Mutating a minibinder against a bacterial DUF2116 family Zn-ribbon domain-containing protein

Target sequence: MKGCLECGRELLGRCDKKYCSDGCRNSYNNRVHREEMEESRLINRILNNNRKILKGLIIAGRRSSTLLELSEKGFNFRYSTSFEMKKNRKVVIYCYNYSYIIGSKGIVYVAQKII

Starting binder sequence: DPEKRAGLKAFYERVAEEQLQMLVDFIRENPGSEKARKYYKRYHKLFHNMFGLSEEEFAALLKKAMQ

A model of the two together, with the target as the first chain:
Amino acid sequence: MKGCLECGRELLGRCDKKYCSDGCRNSYNNRVHREEMEESRLINRILNNNRKILKGLIIAGRRSSTLLELSEKGFNFRYSTSFEMKKNRKVVIYCYNYSYIIGSKGIVYVAQKII
Amino acid sequence: DPEKRAGLKAFYERVAEEQLQMLVDFIRENPGSEKARKYYKRYHKLFHNMFGLSEEEFAALLKKAMQ
């Protein structure tokens, strides 16, 4: 016995049936889409906050910071838009149009990405 | 890409190892001080932001490193 993916009501008819009605199908698809958009918005907020922090450093004329300073500003190192693995275990991490490199002793070098 | 993610994770683990040692060194040079307590809090926040560690997990990590 298969149940409707939205309401759980017992489905009658063909074995490939997933919804008891067009209403339930539409409700299920709309709910799933909304949930995906909510996750997307959360990630974007984190990335935008990270971008603001890096931008603030650049506008202030700074080329470096520290892991501790960035963390205290609310920087979230767990999210980035991309990264490149370089030779000698160097990693360039991107947040939209900004980049950073974590060097020795927790020093973080910040730059604006060149396209 | 799982391989690139594994490489990034390994890099962050090496960064964390260096940062933890820096905290250990500071605490040993400044035992029981207000500055050492403040540094502990700063590094806990960093490790939470980088790895999602709880305070209990971070405290255990530091205790092991202080041996």

All structures and effects described here are computed predictions, and none rests on a binding measurement.

Mutant 1. Swapped into the starting binder, L8H+R14H leaves predicted binding about the same. Both mutations lie in the first helix. H8 rests against target F83, as the leucine does. R14 sits close to the like-charged target R89, whereas H14 keeps no stable contact. Any relief of repulsion brings no net gain, and elsewhere binder Y12 loses its hydrogen bond to the target F77 backbone. The starting design remains the parent sequence.

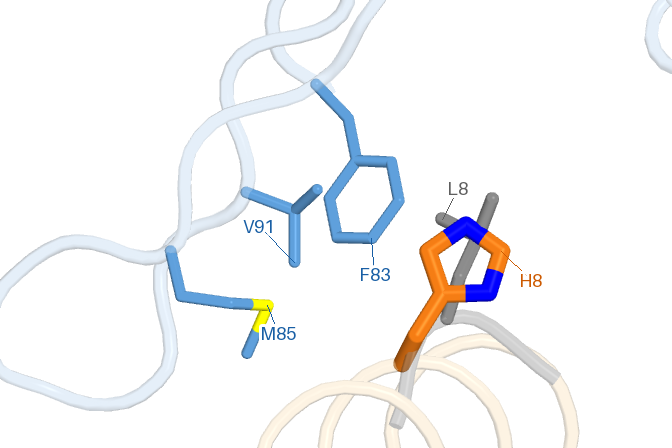
L8H beside target F83, M85 and V91, with the old side chain in gray, the new one in orange and target residues in blue. The close-ups each come from a single predicted structure, whose polar contacts are dashed; only those that persist from model to model count as bonds in the text.

Mutant 2. R5Q+F51Y is predicted to preserve affinity. In the first helix, R5 only grazes target F83, and Q5 settles against it more fully. In the second, Y51 is as marginal a neighbor of target R78 as F51 is. Both positions seem peripheral, and neither mutation is kept.

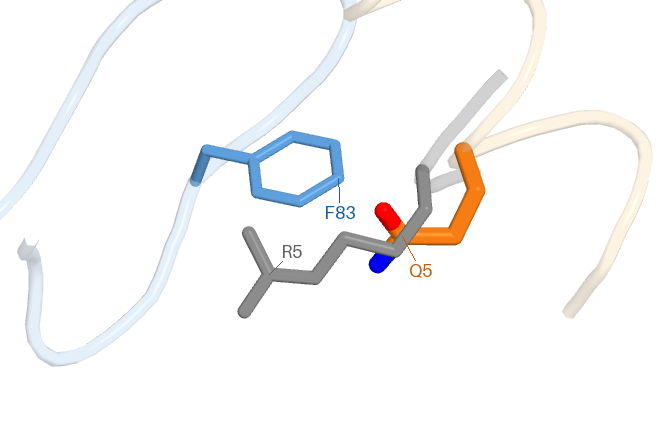
R5Q beside target F83.

Mutant 3. The binder is changed by R42K+H48N+M50Q, and modelled binding is impaired. All three lie in the second helix. R42 leans on target L68 and forms a salt bridge with target E72, while the shorter K42 hardly reaches either. N48 gains a backbone hydrogen bond to target R78, and Q50 keeps methionine's contact with target F77, now with a polar amide against the ring. Binder L46 and N49 also lose hydrogen bonds to target S71. The lost salt bridge is a plausible cause, though it is not tested alone. The parent sequence stands.

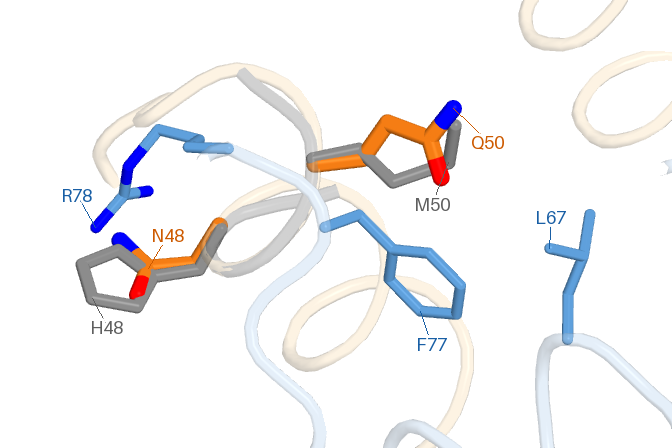
M50Q and H48N with target L67, F77 and R78.

Mutant 4. Applied to the parent sequence, G7K+R14Y+L46K strongly disfavors predicted binding. The mutant has no reliable placement on the target, so its contacts cannot be read. In the parent sequence, G7 skims target M85, R14 lies by target R89, and L46 nestles among target L67, L68, S71 and F77. A charge in that largely hydrophobic site is the likeliest problem, although the other mutations may contribute. The mutant is dropped.

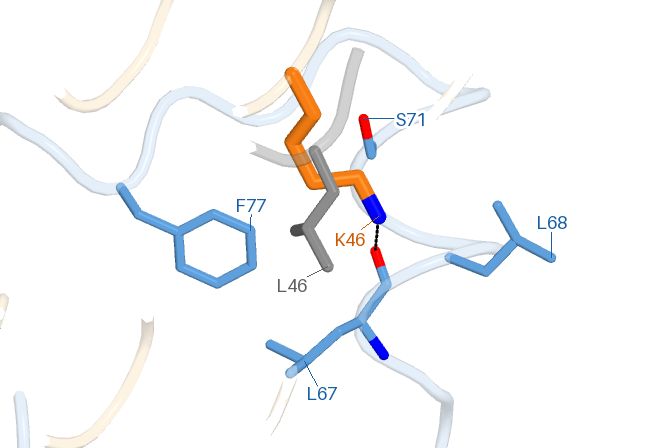
L46K with target L67, L68, S71 and F77.

Mutant 5. The binder bearing E18P+Q19I is expected to engage the target far less tightly than the parent sequence does. E18, in the first helix, lies against target S104 and hydrogen-bonds to the target K105 backbone; P18 does neither. I19 retains glutamine's contact with target L67 and adds target K105. Proline cannot donate a backbone hydrogen bond and may distort the helix, which would fit the loss of the distant contact between binder L8 and target F83. Neither mutation is kept.

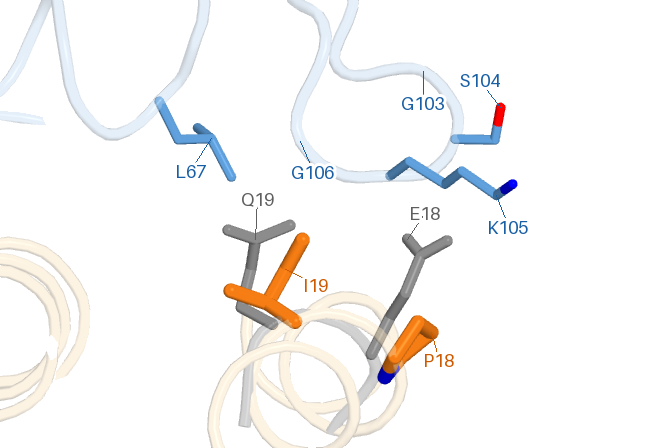
Q19I and E18P with target L67 and the stretch from G103 to G106.

Mutant 6. Predicted affinity for D1G+Y12F+H44R goes up. Positions 1 and 44 make no lasting target contact before or after. In the first helix, Y12 touches target I93 and hydrogen-bonds to the target F77 backbone. F12 gives up that bond but lies against both I93 and I102, while binder M50 gains target L67. A purely hydrophobic ring may suit these strand isoleucines better, though indirect effects of the other mutations are possible. This mutant becomes the parent sequence.

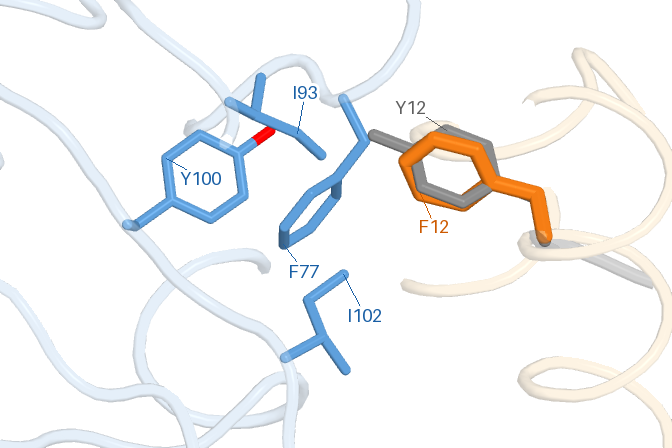
Y12F with target F77, I93, Y100 and I102.

Mutant 7. Swapped into the parent sequence, G7E+N49L boosts predicted binding. E7 supplies a side chain that reaches target M85. In the second helix, N49 hydrogen-bonds to target S71. L49 instead spreads across target S71, G74, F75 and N76, and its backbone hydrogen-bonds to that of target F77. Binder L46 and H48 lose backbone hydrogen bonds to target S71 and R78, respectively. A closer fit along the loop plausibly outweighs the lost polar contacts, though E7 may share the credit. Both mutations join the parent sequence.

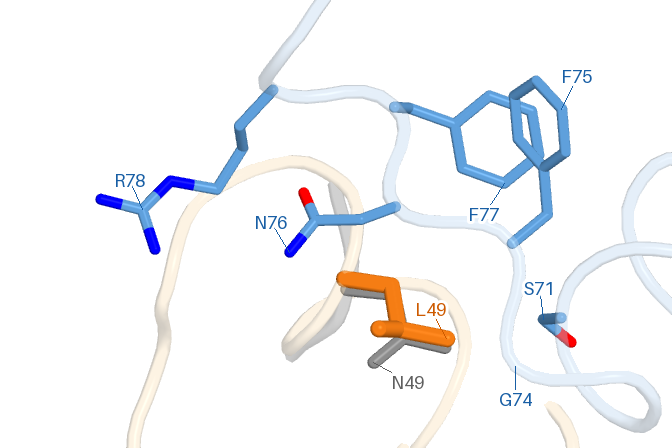
N49L with target S71 and the loop from G74 to R78.

Mutant 8. F11P+L49F is predicted to lower affinity. F11 bridges target strand residues V91 and I102, whereas P11 reaches only V91 and puts a proline inside the first helix. F49 retains leucine's loop contacts and adds a backbone hydrogen bond to target R78. Further along the first helix, binder E18 and M22 lose target S104 and K105, respectively. The contacts point more toward position 11 than 49, without proving it. The parent sequence is unchanged.

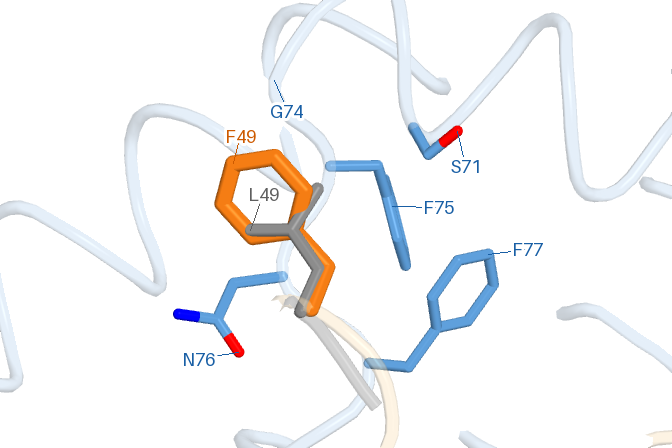
L49F with target S71, G74, F75, N76 and F77.

Mutant 9. With L8R+L46M+L49D, modelled binding is impaired. R8 stays on target F83 and adds hydrogen bonds to target S80 and the F77 backbone. M46 holds target L67, L68 and S71 but lets go of F77. D49 loses leucine's hold on the loop and only brushes target S71 and R78. The new polar bonds apparently cannot offset the weaker packing of the second helix, and the mutant is set aside.

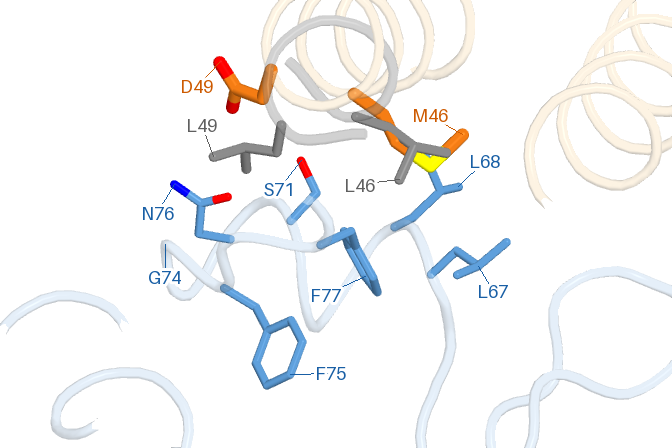
L49D and L46M with target L67, L68, S71 and the loop from G74 to F77.

Mutant 10. Applied to the parent sequence, V15M+G52W strongly disfavors binding in the prediction. M15 keeps valine's contact with target I102 and extends to target L67. W52, in the loop after the second helix, presses against target R78, which glycine scarcely meets. However, binder L49 loses target F75, N76 and the backbone bond to F77. Added bulk at either site, or the loss of glycine's flexibility, may shift the helix away from the target loop. Neither mutation is kept.

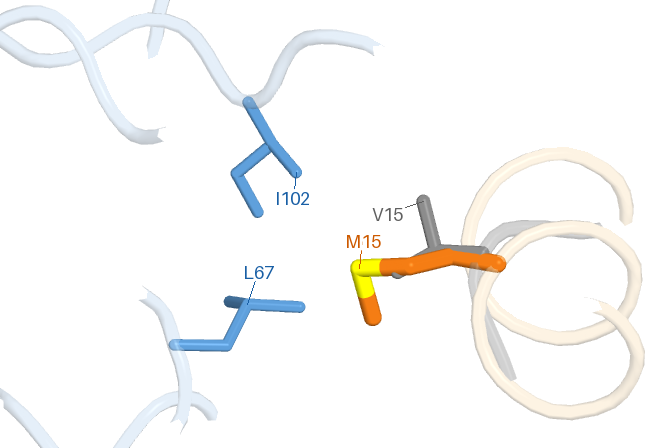
V15M with target L67 and I102.

Mutant 11. The binder bearing E7F+L8V is expected to engage the target about as tightly as the parent sequence does. F7 extends glutamate's contact with target M85 to R89 and V91, and the smaller V8 still meets target F83. The wider coverage brings no net benefit, suggesting that this end of the first helix is permissive. The parent sequence stays.

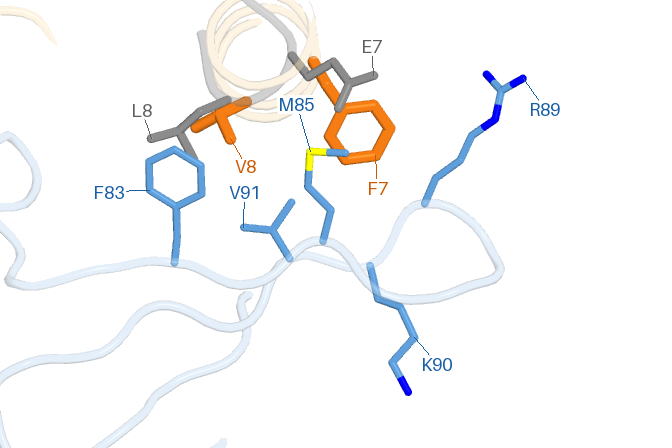
E7F and L8V with target F83, M85, R89, K90 and V91.

Mutant 12. Predicted affinity for E7M+M22D stays about the same. M7 meets target M85 as E7 does, so a negative charge seems unnecessary there. M22 lies against target K105, but D22 forms no stable contact despite its complementary charge. Binder E18 also slips off target S104. These contacts appear dispensable, and the parent sequence is retained.

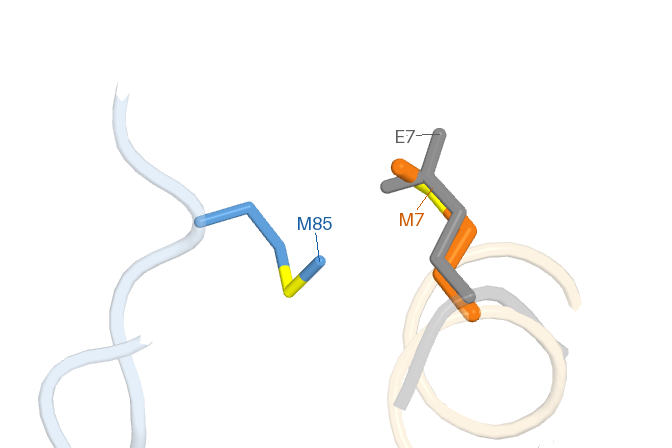
E7M beside target M85.

Mutant 13. Swapped into the parent sequence, V15W+L49T severely impairs predicted binding. W15 is much larger than valine yet still contacts only target I102. T49 hydrogen-bonds to target S71, as the original asparagine does, and gives up leucine's loop packing and backbone bond to target F77. Crowding at 15 and poorer loop coverage at 49 could both contribute. The mutant is dropped.

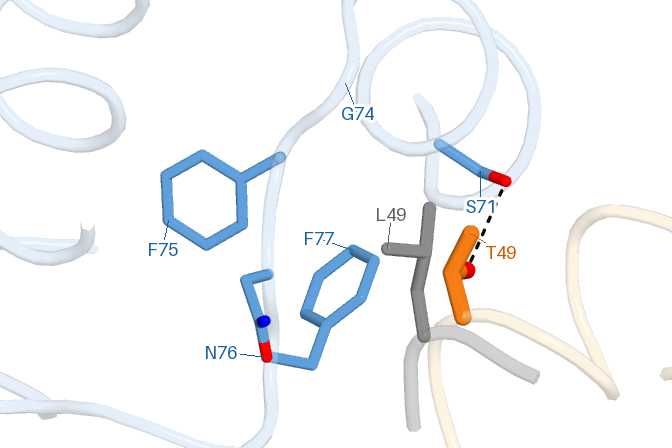
L49T with target S71, G74, F75, N76 and F77.

Mutant 14. F11G+F12L+L49F is predicted to lower affinity. G11 has no side chain to offer target V91 and I102, and L12 loses target I93 and only skims I102. F49 again keeps the loop contacts and adds the backbone bond to target R78. Removing both rings from the target's hydrophobic strands is the likely cost. Because F49 appears only alongside mutations of F11, its own effect remains unknown. The parent sequence stands.

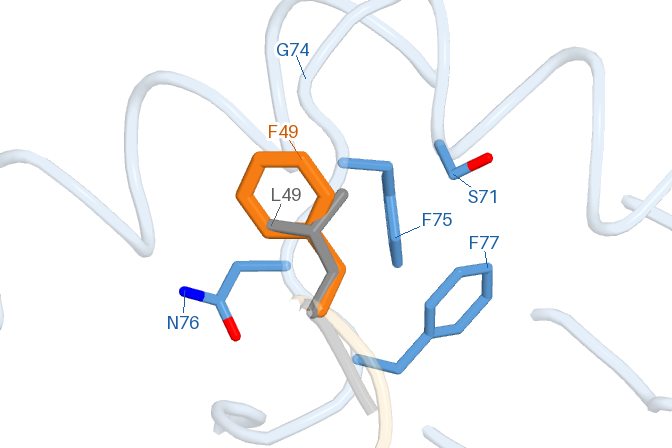
L49F with target S71 and the loop from G74 to F77.

Mutant 15. The mutations L8F+E18D+Q19R have no clear net effect on modelled binding. F8 reaches beyond target F83 to M85, V91 and I93. The shorter D18 loses target S104 and the hydrogen bond to K105, while R19 keeps target L67 and adds K105 and G106. Gains and losses may cancel, or these positions may simply be tolerant. None of the mutations is carried forward.

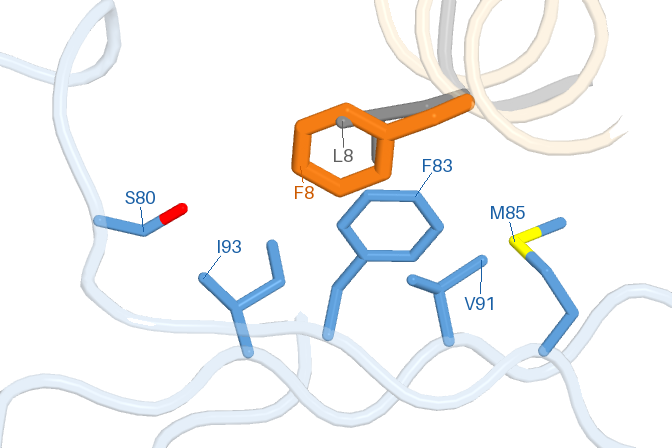
L8F with target S80, F83, M85, V91 and I93.

Mutant 16. Applied to the parent sequence, F12L+Q19V+L46Y strongly disfavors predicted binding. L12 again falls short of target I93, and V19 is hardly in contact with target L67. Y46 retains target L67 and F77 but loses L68 and S71. Nearby, binder L49 loses target G74, and binder M50 loses target L67. Tyrosine may be too bulky for this site, although all three mutations thin the packing. The mutant is not kept.

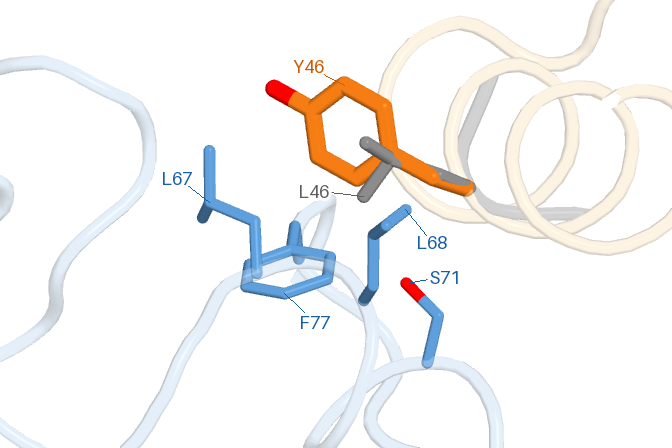
L46Y with target L67, L68, S71 and F77.

The best design overall is mutant 7. It carries D1G+G7E+Y12F+H44R+N49L, is predicted to bind better than the starting binder, and has a confidently modelled interface.

Final binder sequence: GPEKRAELKAFFERVAEEQLQMLVDFIRENPGSEKARKYYKRYRKLFHLMFGLSEEEFAALLKKAMQ

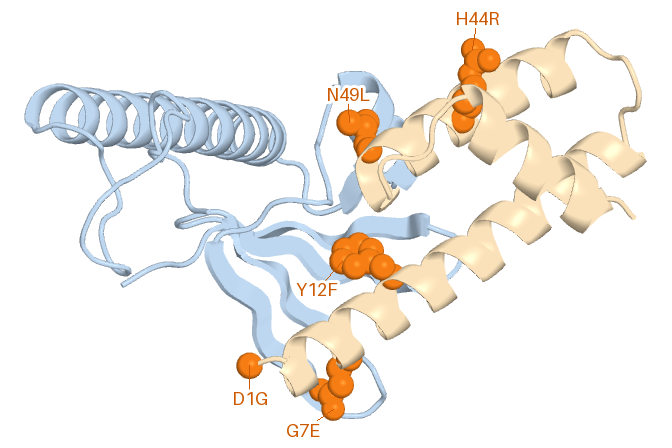
The final complex, with the target in pale blue, the binder in pale orange and side chains that differ from the start as orange spheres.

The predictions favor hydrophobic side chains of fitting size on both binder helices, with the caution that every mutant combines mutations. On the first helix, they favor phenylalanines at 11 and 12 over target V91, I93 and I102, and a compact valine at 15. On the second, they favor leucine at 46 among target L67, L68, S71 and F77, supported by M50, and leucine at 49 along the target loop from G74 to F77. Arginine at 42 supplies a salt bridge to target E72. Binder positions 5, 7, 8, 14, 22 and 51 tolerate at least some change.

The predictions argue against proline in the first helix, smaller residues at 11 and 12, added bulk at 15 or 52, β-branched residues at 19, lysine, methionine or tyrosine at 46, and small polar residues at 49. Extra contacts at the edges do little for predicted affinity, and the favored designs keep the central hydrophobic packing intact.